# A two-helix minibinder against a bacterial helix-turn-helix transcriptional regulator

A tryptophan stands out from a long helix of the target, a bacterial helix-turn-helix transcriptional regulator. On one side of it runs a strip of leucines edged with acidic residues, and on the other lies a largely nonpolar patch formed by several helices and a strand. A 65-residue minibinder spans this site with two helices. Every structure and binding outcome described here comes from computational prediction, not from measurement.

Target sequence: MLTPSYFAALADPTRFQIVTMLARRGRLAVAEIGREFSISAPAISQHLKVLKEAQVVLVEVQAQQRIYTINPEGIRDVEQWVNEVKQFWEQRLDALDLLLQEEVTQSNTNSSNNSTSIPRKRGKNHVK

Starting binder sequence: SYEGLTPSERRRARIDVRDRMRALNASYDAQMAAAAGGSDSKRLAIMLDFLQENEELKKIFDALV

In silico complex, binder last:
């Protein structure tokens, strides 16, 4: 189950990118993560602390290094969240379709009522 | 910035962002289908990429619609 702190941890652009990198590459040390970002190593470490406390990532100490991985708990809930985002956008895209179709219908009605001139410039003037 | 578009240009940009968002949804579905039975980490990467790309297209959509 995703918690509010889980979502808040992912809302930051830098933390979002760190989690995406871990998801793609697997186990990474702080130095490996830091090579991809233009911020200081202490700043990267603070981001990782926030992600760990929100249970987004796991940390293991091995050979005097901190190694980070994705916490597999909650991945199914992230998938459900993505599906909800897709559903909300389907409704917005359907509304846009209706708007765009209404413009075509009104344009066709106006065109059938008016004499059509071929010399009209296309695509570059105030033509609807 | 989308200020200053003519009505025709705005219509074309709206069609483009709609088509790009639908292509993103279809690409996500295809990638998740291809990753079925794969690692949870790979599936999460697909989900996070979708959320980021969706947010960028949302900004364009909100500016146009």
């Amino acid at each position: 189950m995703l918690t509010p702190s889980y979502f808040a941890a992912l809302a930051d652009p830098t933390r979002f990118q760190i989690v995406t990198m871990l998801a793609r590459r697997g186990r990474l040390a702080v130095a490996e993560i830091g090579r991809e970002f233009s911020i200081s190593a202490p700043a990267i470490s603070q981001h990782l602390k926030v992600l760990k406390e929100a249970q987004v990532v796991l940390v293991e100490v091995q050979a005097q290094q901190r190694i980070y991985t994705i916490n597999p708990e909650g991945i199914r809930d992230v998938e459900q969240w993505v599906n909800e985002v897709k559903q909300f956008w389907e409704q917005r895209l359907d509304a846009l379709d209706l708007l765009l179709q209404e413009e075509v219908t009104q344009s066709n009605t106006n065109s059938s009522n008016n004499s059509t001139s071929i010399p009209r410039k296309r695509g570059k003037n105030h033509v609807k | 910035s989308y200020e200053g578009l003519t009505p025709s240009e705005r219509r074309r940009a709206r069609i483009d962002v709609r088509d790009r968002m639908r292509a993103l949804n279809a690409s996500y579905d295809a990638q998740m289908a291809a990753a079925a039975g794969g690692s949870d980490s790979k599936r999460l990467a697909i989900m996070l990429d979708f959320l980021q790309e969706n947010e960028e297209l949302k900004k364009i959509f909100d500016a146009l619609v």

Each mutant is made from the best design so far, called the incumbent, and is compared with it. The starting binder is the first incumbent.

## The Trp89 surface and its flanks

With tyrosine in place of Phe61, on the binder's second helix, predicted affinity is essentially unchanged. Phenylalanine lies against the target's Trp89, Arg92, Leu93 and Leu96, whereas tyrosine, with its added hydroxyl, keeps only Trp89. A new contact between binder Phe50 and target Val85 may offset the loss. Phe61 stays.

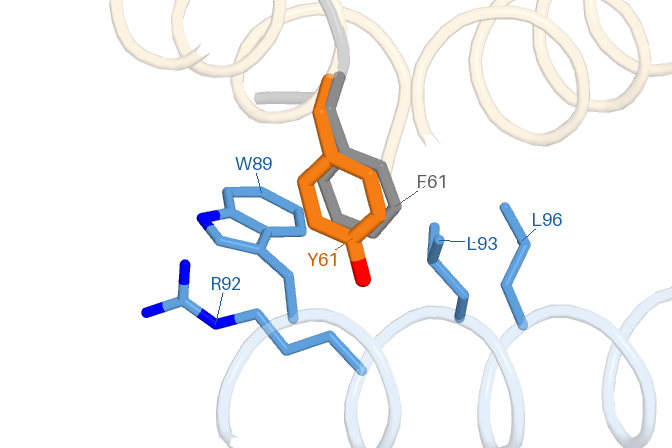
Tyrosine in place of binder Phe61 near target Trp89, Arg92, Leu93 and Leu96, with the old side chain in gray, the new one in orange and target residues in blue. Each close-up shows one of several predicted models, with close polar atoms joined by dashes; the text counts only contacts that most of the models share.

Isoleucine in place of Leu48, also on the second helix, makes the binder less likely to bind, by the model. Leucine reaches the target's Phe16, Val19 and Thr20, but isoleucine meets Phe16 alone. Both are hydrophobic and equal in size, so shape is the probable cause: isoleucine branches closer to the backbone and covers this patch less well. Leu48 is retained.

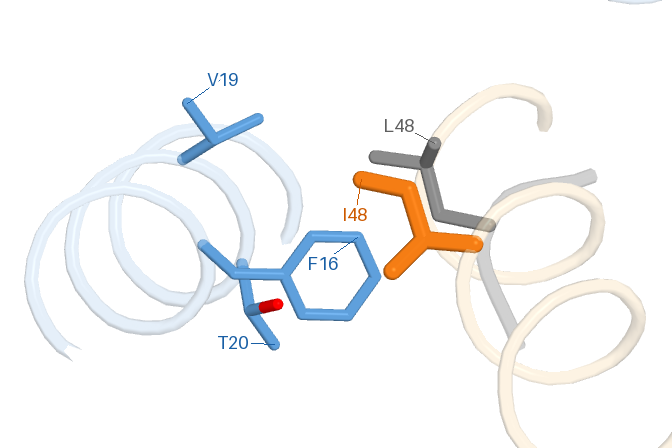
Isoleucine in place of binder Leu48, with target Phe16, Val19 and Thr20.

Alanine in place of Ser8, near the start of the binder's first helix, leaves predicted affinity about level. Neither residue makes a lasting contact with the target, which fits the outcome. A distant contact appears between binder Met47 and target Ile75 without evident benefit, and the incumbent stands.

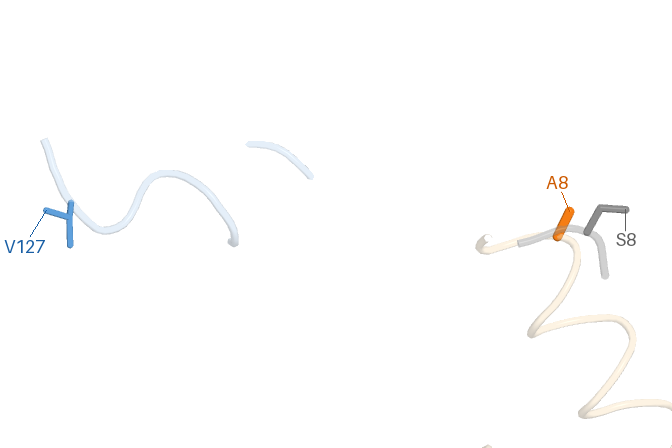
Alanine in place of binder Ser8, shown with target Val127.

A mutant with methionine in place of Arg14, on the first helix, is about as likely to bind as the incumbent, by the model. Arginine touches the target's Leu96 and forms a salt bridge with Glu103. Methionine gives up the bridge but spreads over Leu96, Leu99 and Leu100, and binder Met47 again meets target Ile75. The nonpolar gain seems to balance the lost charge pair, and the replacement is not adopted.

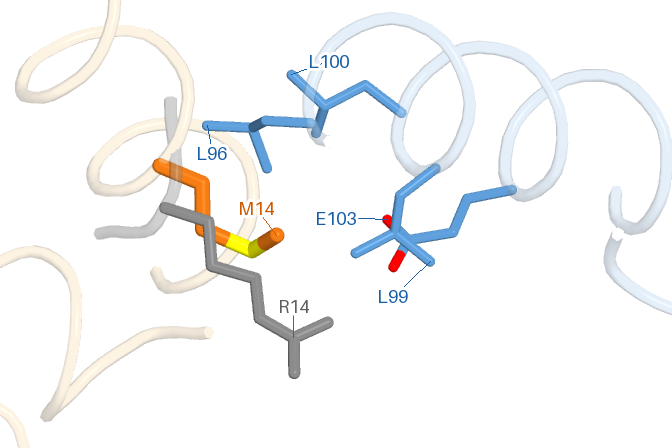
Methionine in place of binder Arg14, with target Leu96, Leu99, Leu100 and Glu103.

Further along that helix, phenylalanine in place of Asn25 has no clear effect on predicted affinity. Asparagine rests against the target's Lys86 and hydrogen bonds to Glu90. The ring cannot make that bond, though it touches both residues and adds Trp89. The exchange appears to be even, and Asn25 remains.

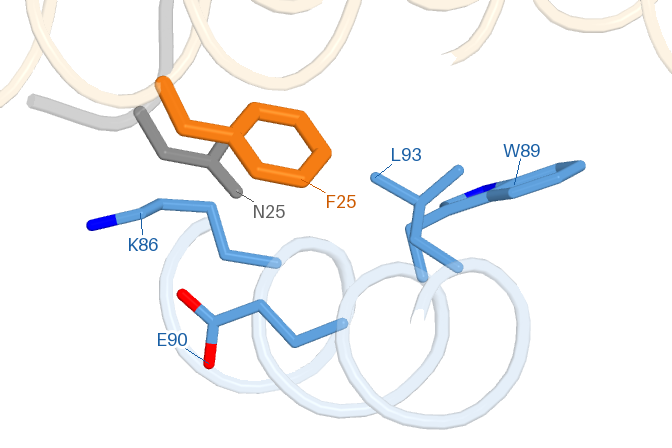
Phenylalanine in place of binder Asn25, with target Lys86, Trp89, Glu90 and Leu93.

## The leucine strip and the charged rim

The next mutant combines phenylalanine in place of Arg11 with tyrosine in place of Asp62, and predicted affinity increases. On the binder's first helix, Arg11 touches the target's Leu100, hydrogen bonds to its backbone and pairs with Glu103. Phe11 trades those polar links for a ring laid against Leu100, Glu103 and Val104. On the second helix, Asp62 has no stable partner, while Tyr62 reaches the target's Trp89. Binder Arg14 also gains target Leu100, and binder Met47 gains Ile75.

Both rings plausibly shield nonpolar surface from water, but their contributions cannot be separated. This mutant becomes the incumbent, and both replacements are carried forward.

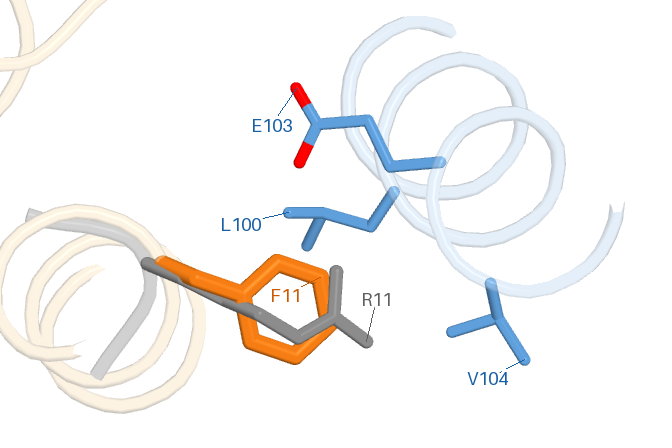
Phenylalanine in place of binder Arg11, with target Leu100, Glu103 and Val104.

When tryptophan in place of Phe11 is paired with phenylalanine in place of Arg43, predicted affinity decreases. Trp11 meets the same target residues as before, Leu100, Glu103 and Val104, so its larger ring finds no new partner. On the second helix, Arg43 forms a salt bridge with the target's Glu79, whereas Phe43 makes no persistent contact. Binder Met47 also loses target Ile75. The broken bridge is a reasonable suspect, although a poorer fit of tryptophan cannot be excluded. Neither replacement is kept.

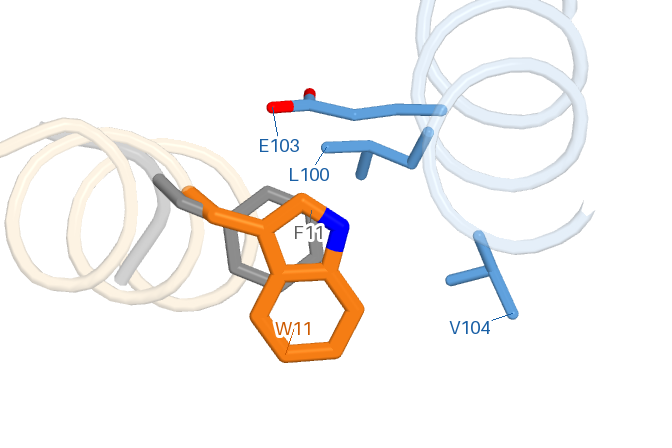
Tryptophan in place of binder Phe11, with target Leu100, Glu103 and Val104.

Tyrosine in place of Arg22, together with tyrosine in place of Ser41, gives a mutant that is less likely to bind, by the model. From the first helix, Arg22 touches the target's Leu93 and makes salt bridges with Asp94 and Asp97. Tyr22 keeps Leu93 but offers this acidic edge only a hydrogen bond to Asp94. On the second helix, Tyr41 preserves the serine's contact with target Ala23 and adds Ile70. Losing the positive charge may outweigh that addition, but either replacement could be responsible. The incumbent is unchanged.

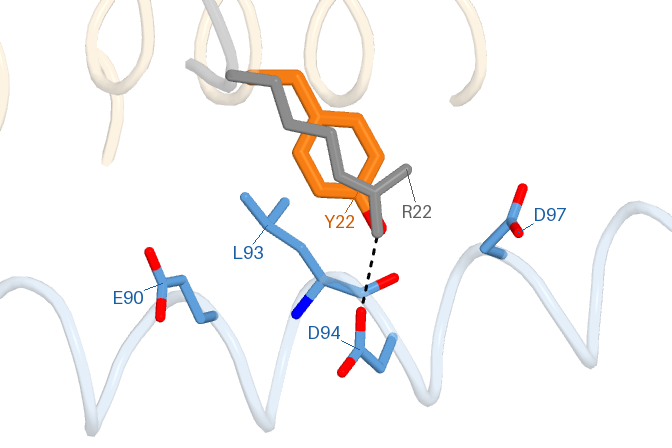
Tyrosine in place of binder Arg22, with target Glu90, Leu93, Asp94 and Asp97.

## The patch around Phe16 and Val19

Phenylalanine in place of Leu48 and lysine in place of Tyr62 together lower predicted affinity. Phe48 keeps the target's Val19 but leaves Phe16 and Thr20 for Leu10 and Val78, and Lys62 drops the contact with Trp89. Elsewhere, binder Ser41 and Leu44 lose target Ala23 and binder Met32 loses Glu79, while binder Phe50 and Leu51 gain Val85 and Phe16, respectively. This pattern suggests that the bulkier ring shifts the second helix, though the missing tyrosine may also matter. Both replacements are discarded.

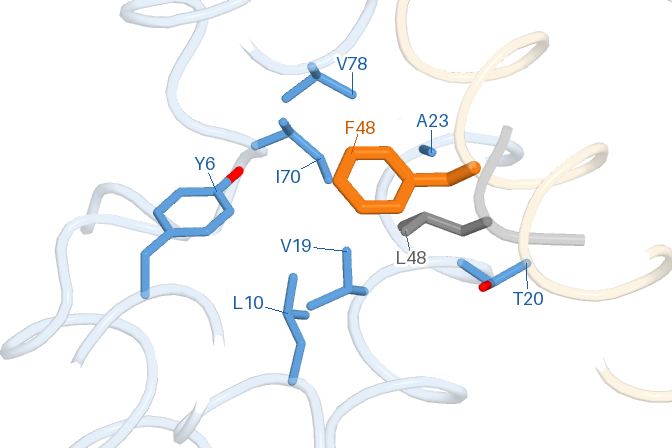
Phenylalanine in place of binder Leu48, with target residues including Leu10, Val19, Thr20 and Val78.

With lysine in place of Leu48 as the only replacement, predicted affinity decreases sharply. Lysine touches the target's Phe16 but neither Val19 nor Thr20. The disturbance spreads, as binder Leu44 loses target Ile70 and Val78, and binder Ala45 loses Ala23. Like isoleucine, lysine fails to cover the patch, and the cost of bringing a charge into nonpolar surroundings may explain its heavier penalty. Leu48 stays.

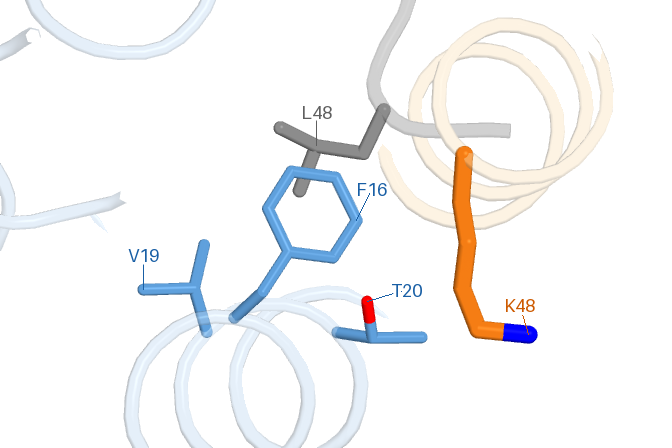
Lysine in place of binder Leu48, with target Phe16, Val19 and Thr20.

One helical turn away, phenylalanine in place of Leu44 makes the binder more likely to bind, by the model. Leucine sits in a pocket lined by the target's Ala23, Ile70, Ile75 and Val78. Phenylalanine keeps all of these and extends to Val19, although binder Asp40 loses target Ile75. The flat ring apparently fills space that leucine leaves open. Phe44 joins Phe11 and Tyr62 in the new incumbent.

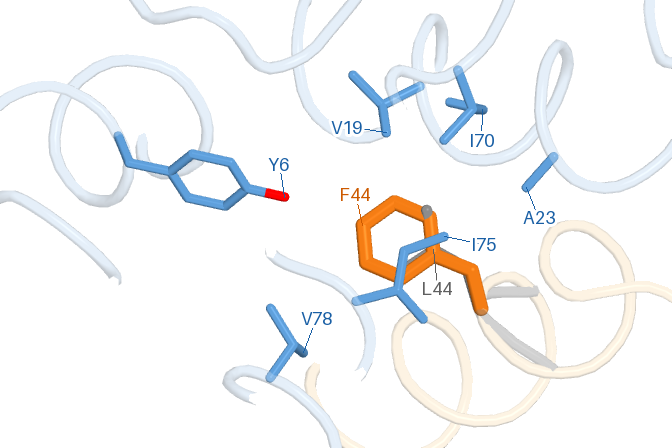
Phenylalanine in place of binder Leu44, with target Tyr6, Val19, Ala23, Ile70, Ile75 and Val78.

Predicted affinity holds steady with lysine in place of Gln52. Both side chains extend from the binder's second helix to the target's Phe16. Either can presumably lay its carbon chain against the ring while its polar tip stays in water. Gln52 is retained.

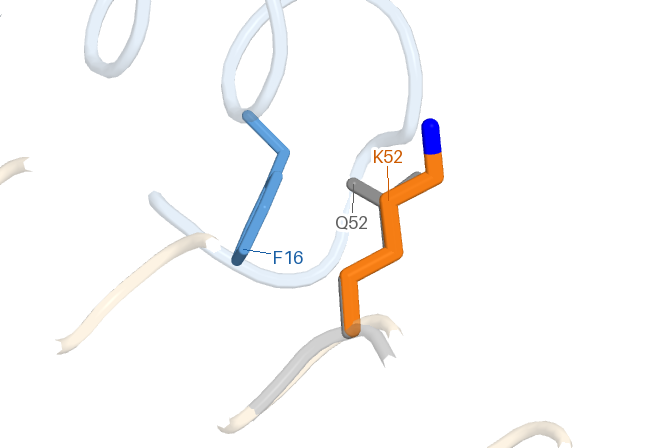
Lysine in place of binder Gln52, with target Phe16.

## Trp89, the Ile70 pocket and Leu96

Phenylalanine in place of Asn54, on the second helix, leaves the binder neither more nor less likely to bind, by the model. Asparagine only grazes the target's Val85 and Trp89, and phenylalanine settles against both. Binder Arg18 meanwhile loses target Leu96, which might cancel the gain. The incumbent keeps Asn54.

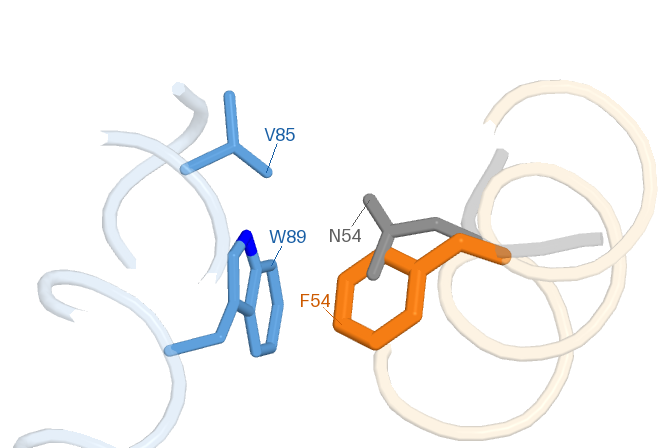
Phenylalanine in place of binder Asn54, with target Val85 and Trp89.

Tryptophan in place of Phe44 brings a large decrease in predicted affinity. It retains the target's Ile70, Ile75 and Val78 and adds Gly74, but loses Val19 and Ala23. Binder Asp40 and Arg43 now touch target Ile75, and binder Ser41 swaps its close fit against Ala23 for a hydrogen bond to that residue's backbone. The double ring is probably too large to sit as phenylalanine does, and the new contacts do not compensate. Phe44 stays.

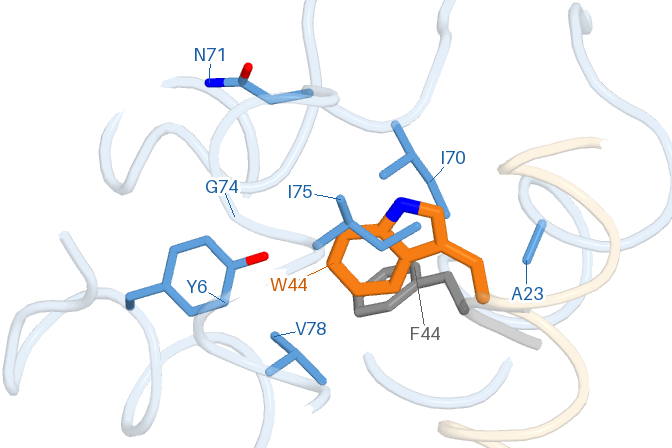
Tryptophan in place of binder Phe44, with target residues including Ala23, Ile70, Gly74, Ile75 and Val78.

On the first helix, phenylalanine in place of Met21 makes little difference to predicted affinity. Each side chain contacts the target's Trp89 and Leu93, so a flexible nonpolar chain seems to cover this surface as well as a ring does. The replacement is not carried forward.

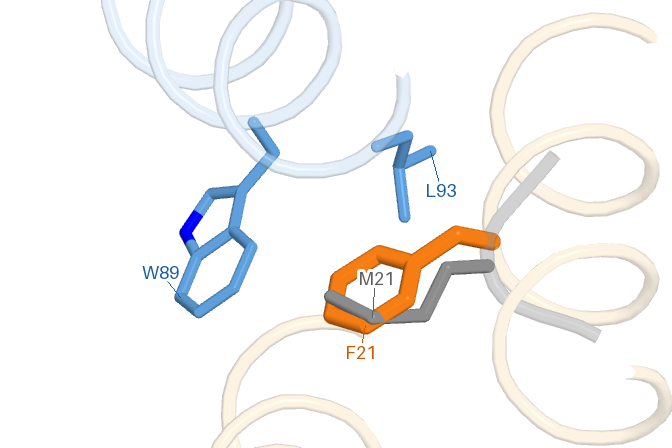
Phenylalanine in place of binder Met21, with target Trp89 and Leu93.

A mutant carrying isoleucine in place of Phe44 and methionine in place of Leu48 is far less likely to bind, by the model. Of the target residues lining the pocket, Ile44 reaches only Ile75. Met48 keeps Phe16 and finds Leu10, but gives up Val19 and Thr20. Target Ile75 also gains binder Asp40 and loses binder Met47. Neither new side chain touches Val19, so an underfilled patch is a likely explanation, although the penalty cannot be divided between them. The incumbent stands.

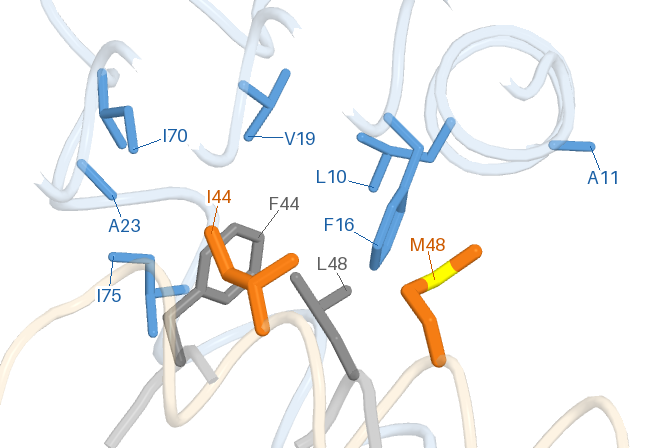
Isoleucine in place of binder Phe44 and methionine in place of Leu48, with target residues including Leu10, Phe16, Val19, Ala23, Ile70 and Ile75.

With leucine in place of Arg14, predicted affinity stays about the same. Arginine lies along the target's Leu96 and Leu100 and pairs with Glu103, while leucine has no salt bridge and merely brushes that nonpolar pair. Binder Phe61 also loses target Leu93, and binder Val65 loses Leu96. The contacts do not explain why these losses cost so little, but the methionine result likewise suggests that the bridge is dispensable. Arg14 is kept.

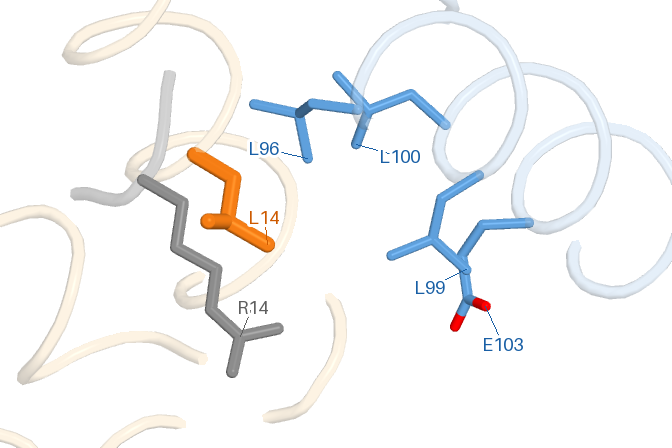
Leucine in place of binder Arg14, with target Leu96, Leu99, Leu100 and Glu103.

## The whole interface

The best design overall has phenylalanine in place of Arg11, phenylalanine in place of Leu44 and tyrosine in place of Asp62. Its predicted affinity is higher than that of the starting binder, and its interface is modelled with confidence.

Final binder sequence: SYEGLTPSERFRARIDVRDRMRALNASYDAQMAAAAGGSDSKRFAIMLDFLQENEELKKIFYALV

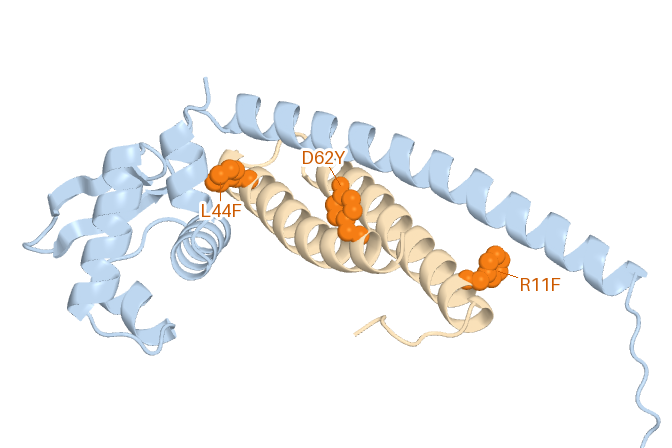
The final complex, with the target in pale blue, the binder in pale orange and the side chains that differ from the start as orange spheres.

The predictions favor, above all, a close nonpolar fit around the target's Val19. Phenylalanine suits binder position 44, where it spans the pocket from Val19 and Ala23 to Ile70, Ile75 and Val78. Leucine suits position 48, against target Phe16, Val19 and Thr20. Tryptophan at 44 and isoleucine or lysine at 48 are each disfavored, as is isoleucine at 44 combined with methionine at 48.

Along the target's long helix, the predictions favor binder Phe11 beside Leu100 and Val104 together with binder Tyr62 beside Trp89, a benefit established only for the pair. They also support keeping binder Arg22 opposite target Asp94 and Asp97, and binder Arg43 opposite Glu79, though each is lost only alongside another replacement. Binder positions 8, 14, 21, 25, 52, 54 and 61 tolerate the alternatives tried without a predicted gain. By the model, this target calls for nonpolar side chains matched to its pockets in size and shape, with positive charges facing its acidic rim and kept out of the Val19 patch.